Antibody Fv variants against an actinomycete acylphosphatase

This site on an Actinomycetes acylphosphatase posed a mixed chemical problem. Its loops offered small residues and exposed backbone, flanked by aromatic rings and charged side chains, so an antibody had to cover nonpolar surface while accommodating the polar groups around it. All structures and binding effects described here were predicted by computation rather than measured in a laboratory.

Target sequence: MISKRVIASGDVQGVYYRDTCRSTAVRHGVRGWVRNLPDGSVEALFEGEPEAVERLVEWAHEGSPAAFVDDVQIFEQEPGGLEGFEVRPTPTPRR

Starting Fv: VH: EVQLVQSGAEVKKPGASVKVSCKASGYLFELDYIHWVRQAPGQGLEWIGGISPKRGRKKYRQKFQGRVTMTADTSTSTVYMELSSLRSEDTAVYYCARSKIIILGGIPVSIIDVWGQGTLVTVSS VL: DVQVTQSPSSLSASVGDRVTITCRSSQSVGPHTVSKPLSWYLHKPGKAPQLLIYEVSNRFSGVPDRFSGSGSGTDFTLTISSLQPEDFATYYCMQVRRKIYTFGQGTKVEIK

Predicted complex (target, then binder):
């Protein structure tokens, strides 16, 4: 079990990125969440088997069909024992 | 009815530029992606690039990077492709085509479903 | 860069024949996604290309059921179960990866 957090930037909101992320995660048995950030990026957390998590990280560079992904930042962290995969609300306030 | 109508045939000399237009009607222009594809005599279809009119996003095949410019005018629902430094091997029929997002079994997928009539560009000395 | 190769480059066939065209990609189609952006097009001289099959096996609206698509990974097939006079054309597969659209070189289906 590994955990990776990604931040995708570009034209990634309003393009089915979150919905496609969730569908892809479920297909690969990856747990976690995805959400829009106020700055226009999308943040996701992927937890699962190393090979499956890497598939989601590779997917994040592609995104949904309507998305234009400019960059994907990747942060490693300890698994939190998450169940399922959910779309989360945009966090406010910042910090 | 969804239509893409292209500008008329062009004859150009080597080294010149050509600008082909593609006017869209019958759909929400801002939500789709417009592609340019060409076919030279005796050759197959070759994707040149595409543009998202609303977002101004563009993607070009590497071999055309630096010679092609795609632009959109949302007020007239028209996209343009300009190809510079023309050579004889750029002689081709140039097509515009739109892609849209449809939902297939709950999954968003992209399809190219409508094509323009084509524009013959001839590059000759 | 993705390379897409069709086989055969051309074939001669009679009305009623079963025709099979293959498409091979240098990279897997949609290896990380639920969508598989592999499409087939028909192109006749003097006309715009027409979509036949999208997402590997889905017939576009109005496309006769004699056309079918299959495959996965890097290998895909278009089948015409019983060739009709209007099916003599050039056929192209097309793959999408990271917003780059790559056509195969085409397969010309000619009357025998």
């Amino acid at each position: 079990m590994i955990s990776k957090r990604v931040i995708a930037s570009g034209d990634v909101q309003g393009v089915y990125y979150r919905d496609t992320c969730r569908s892809t995660a479920v297909r690969h048995g990856v747990r976690g969440w995805v959400r829009n950030l106020p700055d226009g990026s999308v943040e996701a957390l992927f937890e699962g088997e190393p090979e499956a998590v890497e598939r989601l990280v590779e997917w994040a560079h592609e995104g949904s069909p309507a998305a234009f992904v400019d960059d994907v930042q990747i942060f490693e962290q300890e698994p939190g024992g998450l169940e399922g995969f959910e779309v989360r609300p945009t966090p406010t306030p910042r910090r | 009815e969804v239509q893409l109508v292209q500008s008329g045939a062009e004859v150009k000399k080597p080294g010149a530029s050509v600008k082909v237009s593609c006017k869209a009607s019958g759909y929400l222009f801002e939500l789709d992606y417009i592609h340019w594809v060409r076919q030279a005599p005796g050759q197959g279809l070759e994707w040149i690039g595409g543009i998202s009119p609303k977002r101004g996003r563009k993607k070009y095949r590497q071999k055309f990077q630096g010679r092609v410019t795609m632009t959109a005018d949302t007020s007239t629902s028209t996209v343009y492709m300009e190809l510079s430094s023309l050579r004889s091997e750029d002689t081709a029929v140039y097509y515009c085509a739109r892609s849209k997002i449809i939902i297939l079994g709950g999954i968003p997928v992209s399809i190219i479903d409508v094509w323009g009539q084509g524009t013959l560009v001839t590059v000759s000395s | 860069d993705v390379q897409v190769t069709q086989s055969p480059s051309s074939l001669s066939a009679s009305v009623g024949d079963r025709v099979t065209i293959t498409c091979r990609s240098s990279q897997s189609v949609g290896p990380h996604t639920v969508s598989k952006p592999l499409s087939w097009y028909l192109h006749k001289p003097g006309k715009a290309p027409q979509l036949l099959i999208y997402e590997v096996s889905n017939r576009f609206s109005g496309v006769p059921d004699r056309f079918s698509g299959s495959g996965s990974g890097t290998d895909f097939t278009l089948t015409i179960s019983s060739l009709q006079p209007e099916d003599f054309a050039t056929y192209y597969c097309m793959q999408v990866r990271r917003k780059i659209y790559t056509f195969g070189q085409g397969t010309k289906v000619e009357i025998k």

Binder residues carry the prefix H: for the heavy chain or L: for the light chain, and unprefixed residues belong to the target. Numbering runs sequentially along each chain. Each variant was made from and compared with the parent sequence, meaning the best design up to that point.

The first variant put asparagine in place of H:Arg55, a CDR-H2 residue that lay against the target's Asp11 and formed a salt bridge with it. Predicted affinity decreased, and the parent sequence was kept. The asparagine hydrogen-bonded to Asp11, while H:Lys54 gained a salt bridge to that residue and H:Arg57 lost one. A short, neutral amide probably served the carboxylate less well than the long, positive arginine.

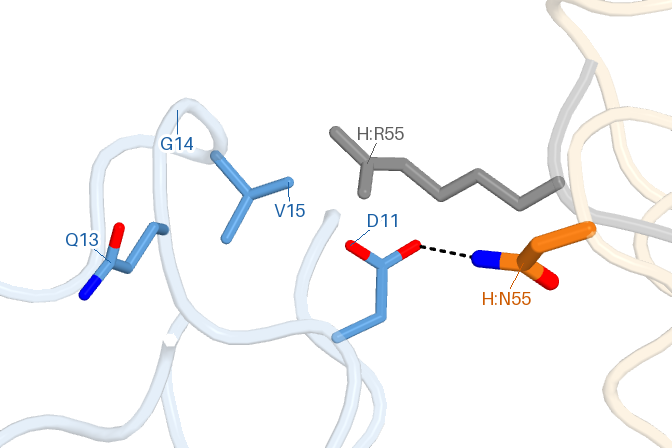
Asparagine (orange) in place of H:Arg55 (gray), with target residues Asp11, Gln13, Gly14 and Val15 in blue. In every panel, a dashed line is a polar contact in that particular model; the discussion ignores those that don't recur across predictions.

The second variant combined tyrosine in place of H:Val109 in CDR-H3 with phenylalanine in place of L:His32 in CDR-L1. The valine had grazed Pro65, and the histidine had rested on Glu58 and Trp59. The pair was predicted to be neutral and was not adopted. The tyrosine still only brushed Pro65, while the phenylalanine kept the histidine's partners and added the target's Arg55. Both larger side chains appeared to fit, without net benefit.

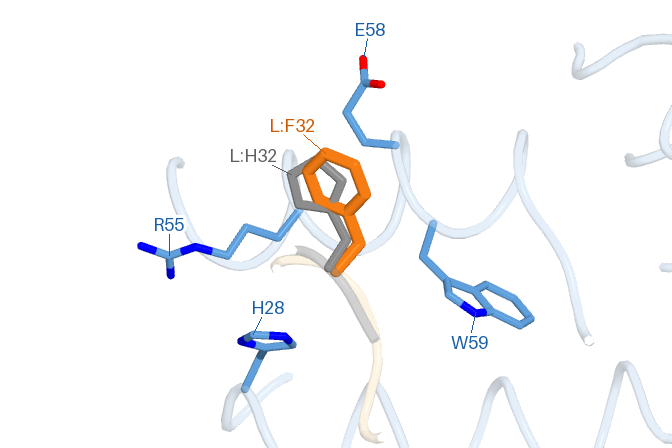
Phenylalanine in place of L:His32, beside target His28, Arg55, Glu58 and Trp59.

Next came tyrosine in place of H:Ser110 and valine in place of L:Lys99. The serine had scarcely reached Pro65, whereas the lysine, in CDR-L3, had contacted Phe68 and hydrogen-bonded to the backbone of Ser64, Pro65 and Ala67. This variant was predicted to be strongly deleterious and could not be placed reliably on the target. Valine's inability to make side-chain hydrogen bonds was one plausible cause, and crowding by the tyrosine was another.

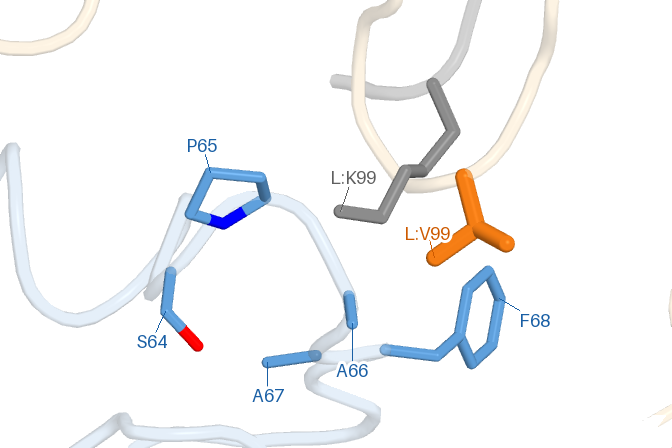
Valine in place of L:Lys99, with the target segment from Ser64 to Phe68.

Tyrosine was then tried in place of L:Ser35, a CDR-L1 residue with no consistent target contact. Predicted affinity increased, and this variant became the parent sequence. The tyrosine settled against Thr20, Ser64 and Pro65 and hydrogen-bonded to the backbone of Gly63, while L:Arg98 gained contact with His61. The ring probably filled a space that serine was too short to span, bringing a polar tip to the loop backbone.

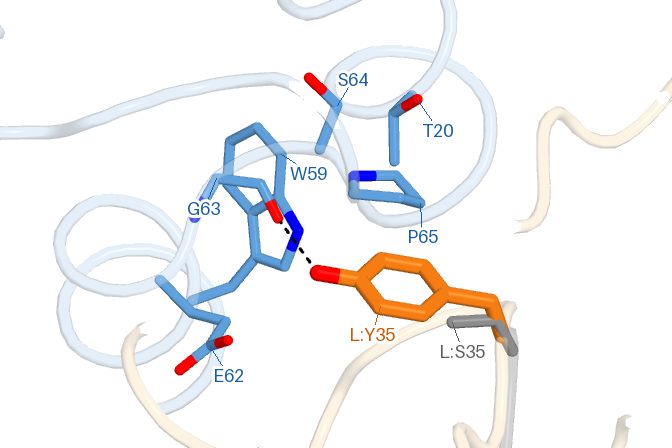
Tyrosine in place of L:Ser35, near target Thr20, Gly63, Ser64 and Pro65.

The fifth variant carried aspartate in place of H:Arg55 and glutamate in place of H:Pro108. In the parent sequence, the arginine had paired with Asp11, touched Phe68 and hydrogen-bonded to the Ala66 backbone, and the CDR-H3 proline had lain against Tyr16. The combination was computed to be highly unfavorable, and no dependable bound arrangement emerged. Aspartate may have repelled Asp11, and glutamate would have removed a rigid, nonpolar partner for Tyr16, but their effects could not be separated.

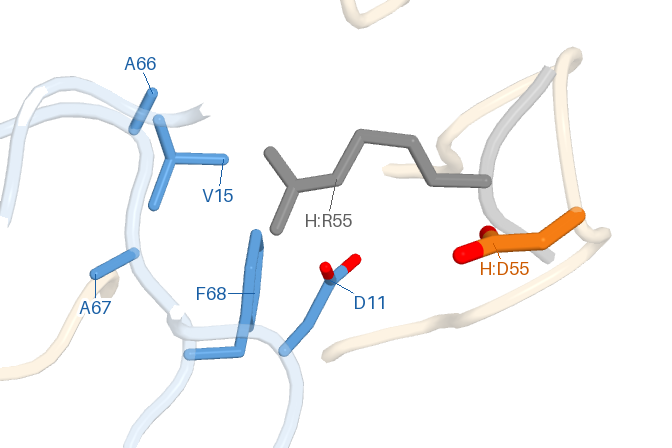
Aspartate in place of H:Arg55, with the variant overlaid on the parent pose near target Asp11, Ala66 and Phe68.

Histidine in place of H:Ser110 was then paired with glycine in place of L:Tyr35. The serine had sat at the fringe of Pro65, and the tyrosine had engaged Thr20 and the stretch from Gly63 to Pro65. Predicted affinity decreased sharply. The binder's position became too uncertain for contacts to be assigned. Removing the ring was a likely contributor, although a bulkier residue at H:110 may also have been hard to accommodate.

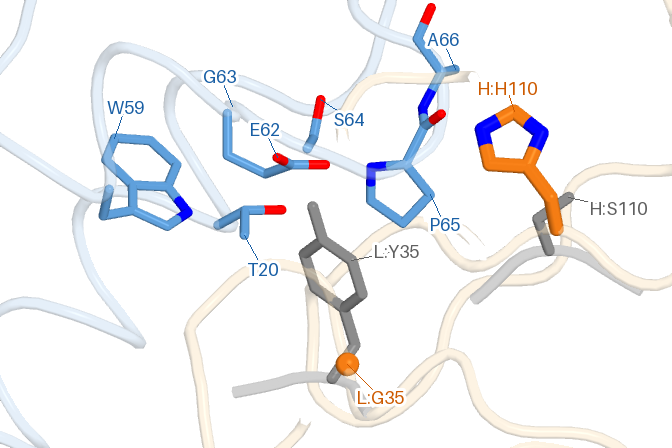
Glycine in place of L:Tyr35 and histidine in place of H:Ser110, overlaid on the parent pose near target Thr20, Gly63, Ser64 and Pro65.

Another variant put leucine in place of L:Val34, which had rested against the helical residues Ser23, Thr24 and Arg27. The mutation was predicted to be harmful. Leucine reached the same residues, but the adjacent L:Tyr35 lost contact with Thr20. The longer side chain may have nudged CDR-L1 away from its fit against the helix.

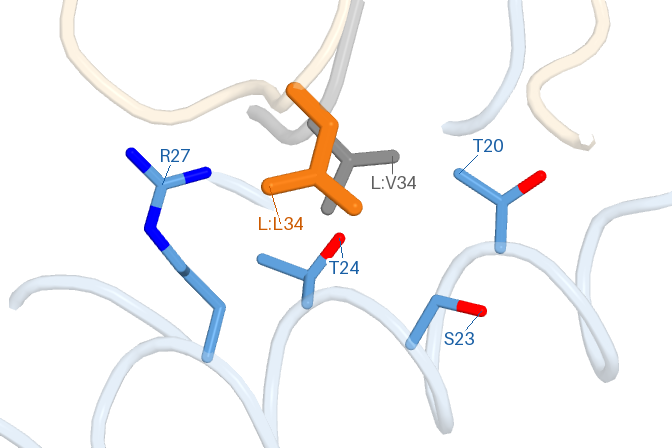
Leucine in place of L:Val34, facing target Thr20, Ser23, Thr24 and Arg27.

The eighth variant had tyrosine in place of the same helix-facing L:Val34, along with glutamine in place of L:Arg98. That CDR-L3 arginine had touched His61, formed salt bridges with Glu58 and Glu62, and made a backbone hydrogen bond to Glu62. The pair was computed to be unfavorable. The tyrosine contacted only Arg27, the glutamine retained only the backbone bond, and H:Tyr33 and L:Lys99 came away from Phe68. A poorer fit at the helix, the lost charge pairing, or both could have been responsible.

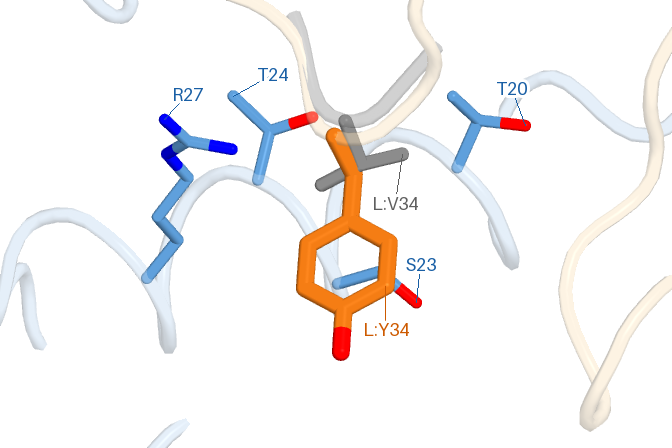
Tyrosine in place of L:Val34, with target Thr20, Ser23, Thr24 and Arg27.

Phenylalanine in place of H:Ile103 was tested together with leucine in place of L:Pro31. The CDR-H3 isoleucine had contacted Tyr16, and the proline had made no lasting contact with the target. The variant was predicted to be beneficial, so both mutations joined L:Tyr35 in the parent sequence. Phenylalanine stayed against Tyr16, and leucine found no steady partner. Better packing between aromatic rings was a reasonable explanation, but replacing proline could also have relaxed CDR-L1, and neither mutation was tested alone.

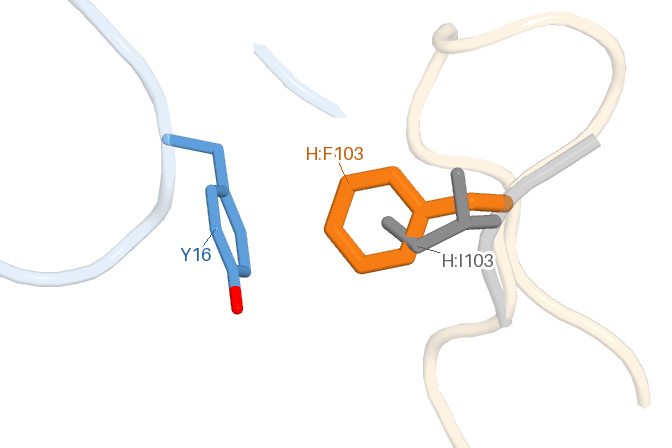
Phenylalanine in place of H:Ile103, next to target Tyr16.

Glycine in place of L:Tyr35 was then examined by itself, at the position that covered Thr20, Ser64 and Pro65 and bonded to the Gly63 backbone. Predicted affinity decreased, and tyrosine was retained. Glycine held none of those contacts, and L:His32 lost a backbone hydrogen bond to His28. Together with the serine comparison, this suggested that the position needed a side chain large enough to reach the target loop.

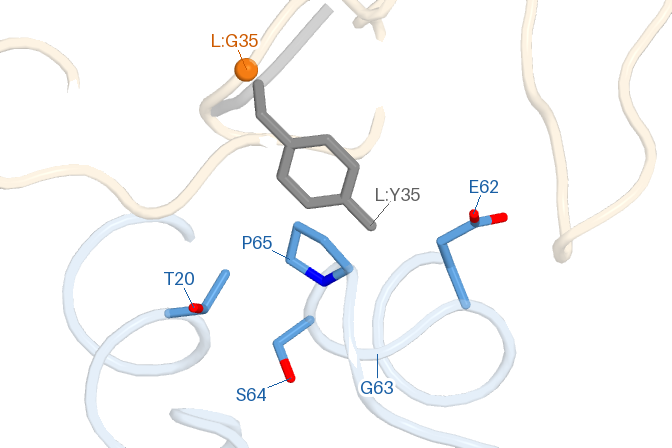
Glycine in place of L:Tyr35, opposite target Thr20 and Glu62 through Pro65.

The next mutation was lysine in place of H:Ile101, a CDR-H3 residue seated against Tyr16 and Ala66. It was predicted to be very harmful. Lysine kept contact with Tyr16 but not Ala66, and H:Leu31 lost its hold on Val15, Tyr16 and Ala66. A charged group probably suited this largely nonpolar cluster poorly and disturbed the packing around it.

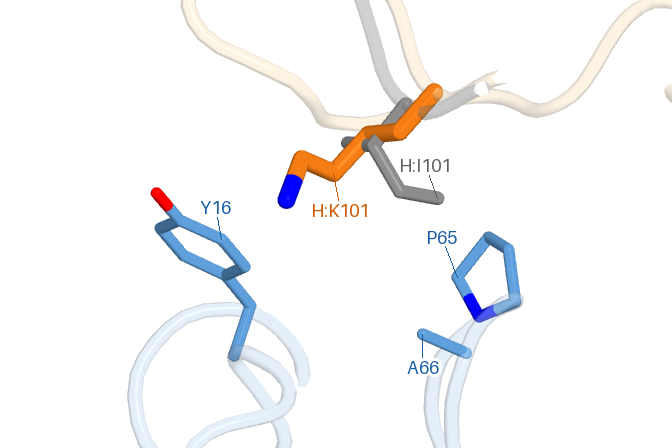
Lysine in place of H:Ile101, near target Tyr16, Pro65 and Ala66.

The twelfth variant placed isoleucine in place of H:Leu31, the CDR-H1 residue lying on Val15, Tyr16 and Ala66. The change was predicted to be deleterious. Isoleucine made no persistent target contact, and L:Arg98 lost its salt bridge and packing with Glu62. Because the two residues are isomers, shape was the likely issue, with branching next to the backbone leaving the side chain less able to reach the patch.

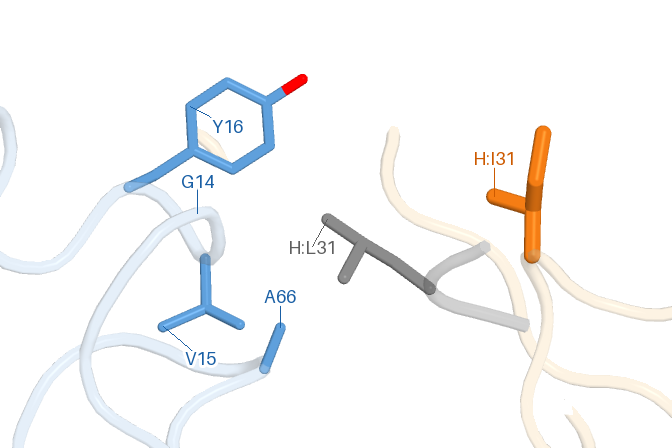
Isoleucine in place of H:Leu31, with target Gly14, Val15, Tyr16 and Ala66.

Glutamine was then introduced in place of L:Lys99. In this parent sequence, the lysine had hydrogen-bonded to the backbone of Glu62, Ser64 and Ala67, formed a salt bridge with Glu62, and touched Pro65 and Phe68. The mutation was predicted to be helpful and was carried forward. Glutamine bonded to the backbone of Pro65 and Ala67 and stayed against Phe68, although neither it nor L:Arg98 now had a salt bridge to Glu62. A neutral amide may have satisfied the loop backbone at a lower cost of shedding water than lysine paid.

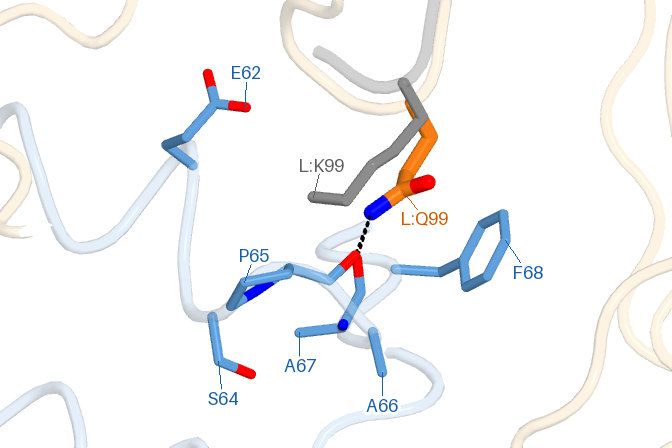
Glutamine in place of L:Lys99, beside target Glu62 and Ser64 through Phe68.

Also in CDR-L3, tyrosine was tried in place of L:Arg97, which had made only glancing contact with Glu62. This was computed to be unfavorable. The ring pressed against Glu62, but the backbone hydrogen bonds from L:Arg98 to Glu62 and from L:His32 to His28 disappeared. The added packing apparently did not repay the disturbance to neighboring polar contacts.

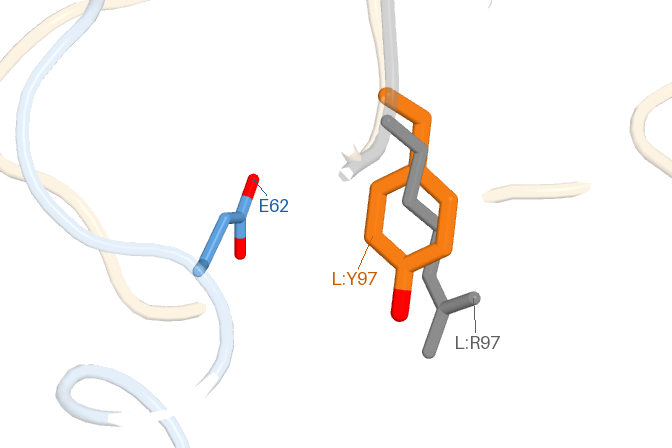
Tyrosine in place of L:Arg97, alongside target Glu62.

Valine in place of H:Ile112 shortened a CDR-H3 side chain that had no regular contact with the target. The mutation was predicted to be harmless but offered no gain, so the parent sequence stood. Valine likewise stayed clear of the target, which probably explained the lack of effect.

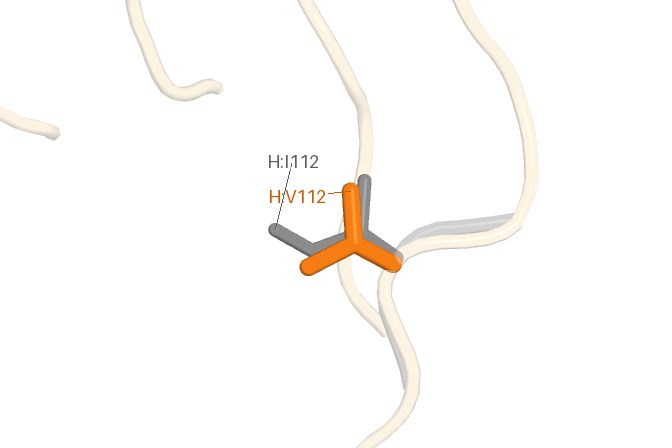
Valine in place of H:Ile112, with no target residue close enough to be drawn.

The sixteenth variant combined glycine in place of H:Arg55 with aspartate in place of L:Tyr35. The arginine had paired with Asp11 and bonded to the Gln13 backbone, while the tyrosine had engaged Thr20 and Gly63 through Pro65. Predicted affinity decreased greatly. Neither new residue maintained a target contact, and the binder shifted, separating H:Leu31 from Tyr16 and L:Val34 from Ser23. Losing an anchor in each chain probably unsettled the interface, though the share due to each mutation was unresolved.

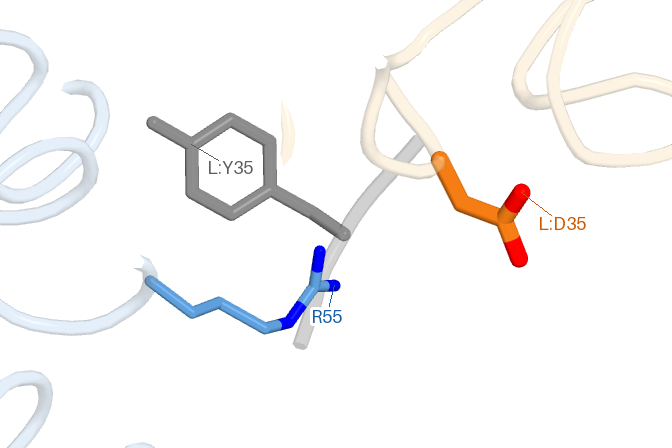
Aspartate in place of L:Tyr35 near the target's Arg55, with the parent binder overlaid on the variant's pose.

The best design overall was the thirteenth variant, which carried tyrosine in place of L:Ser35, phenylalanine in place of H:Ile103, leucine in place of L:Pro31 and glutamine in place of L:Lys99. It was computed to be far more favorable than the starting Fv, and its interface was modelled with confidence.

Final Fv: VH: EVQLVQSGAEVKKPGASVKVSCKASGYLFELDYIHWVRQAPGQGLEWIGGISPKRGRKKYRQKFQGRVTMTADTSTSTVYMELSSLRSEDTAVYYCARSKIIFLGGIPVSIIDVWGQGTLVTVSS VL: DVQVTQSPSSLSASVGDRVTITCRSSQSVGLHTVYKPLSWYLHKPGKAPQLLIYEVSNRFSGVPDRFSGSGSGTDFTLTISSLQPEDFATYYCMQVRRQIYTFGQGTKVEIK

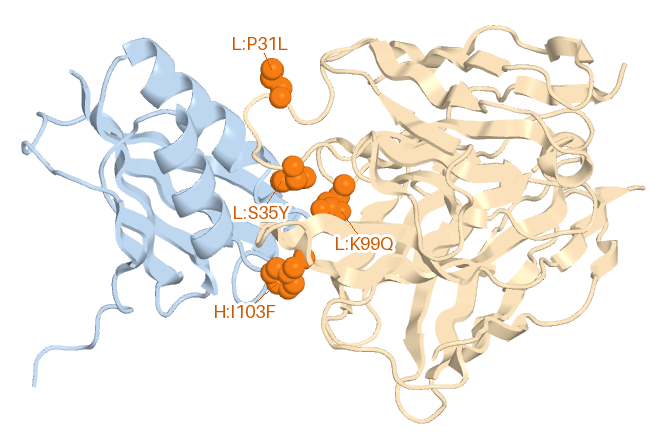
The whole final complex, with the target in pale blue, the binder in pale orange and the side chains that differ from the start as orange spheres.

Taken together, the predictions favored a binder that held the target's Gly63 to Phe68 segment through both packing and backbone hydrogen bonds. The clearest preferences were a large aromatic side chain with a polar tip at L:Tyr35 and a neutral amide at L:Gln99. Around Val15, Tyr16 and Ala66, they favored well-fitted nonpolar residues, specifically H:Leu31 and H:Ile101. H:Phe103 and H:Pro108 covered Tyr16, although the evidence for each came only from paired mutations. Positive charge was favored at H:Arg55 opposite Asp11 and, less certainly, at L:Arg98 near Glu58, while the helix was best matched by the compact L:Val34.

The predictions argued against lysine at H:101, isoleucine at H:31, small side chains at L:35, extra bulk at L:34, tyrosine at L:97 and removal of the arginine at H:55. Acidic residues at H:55, H:108 or L:35, rings at H:110 and valine at L:99 appeared only in strongly unfavorable pairs, so they remained suspect without being individually tested.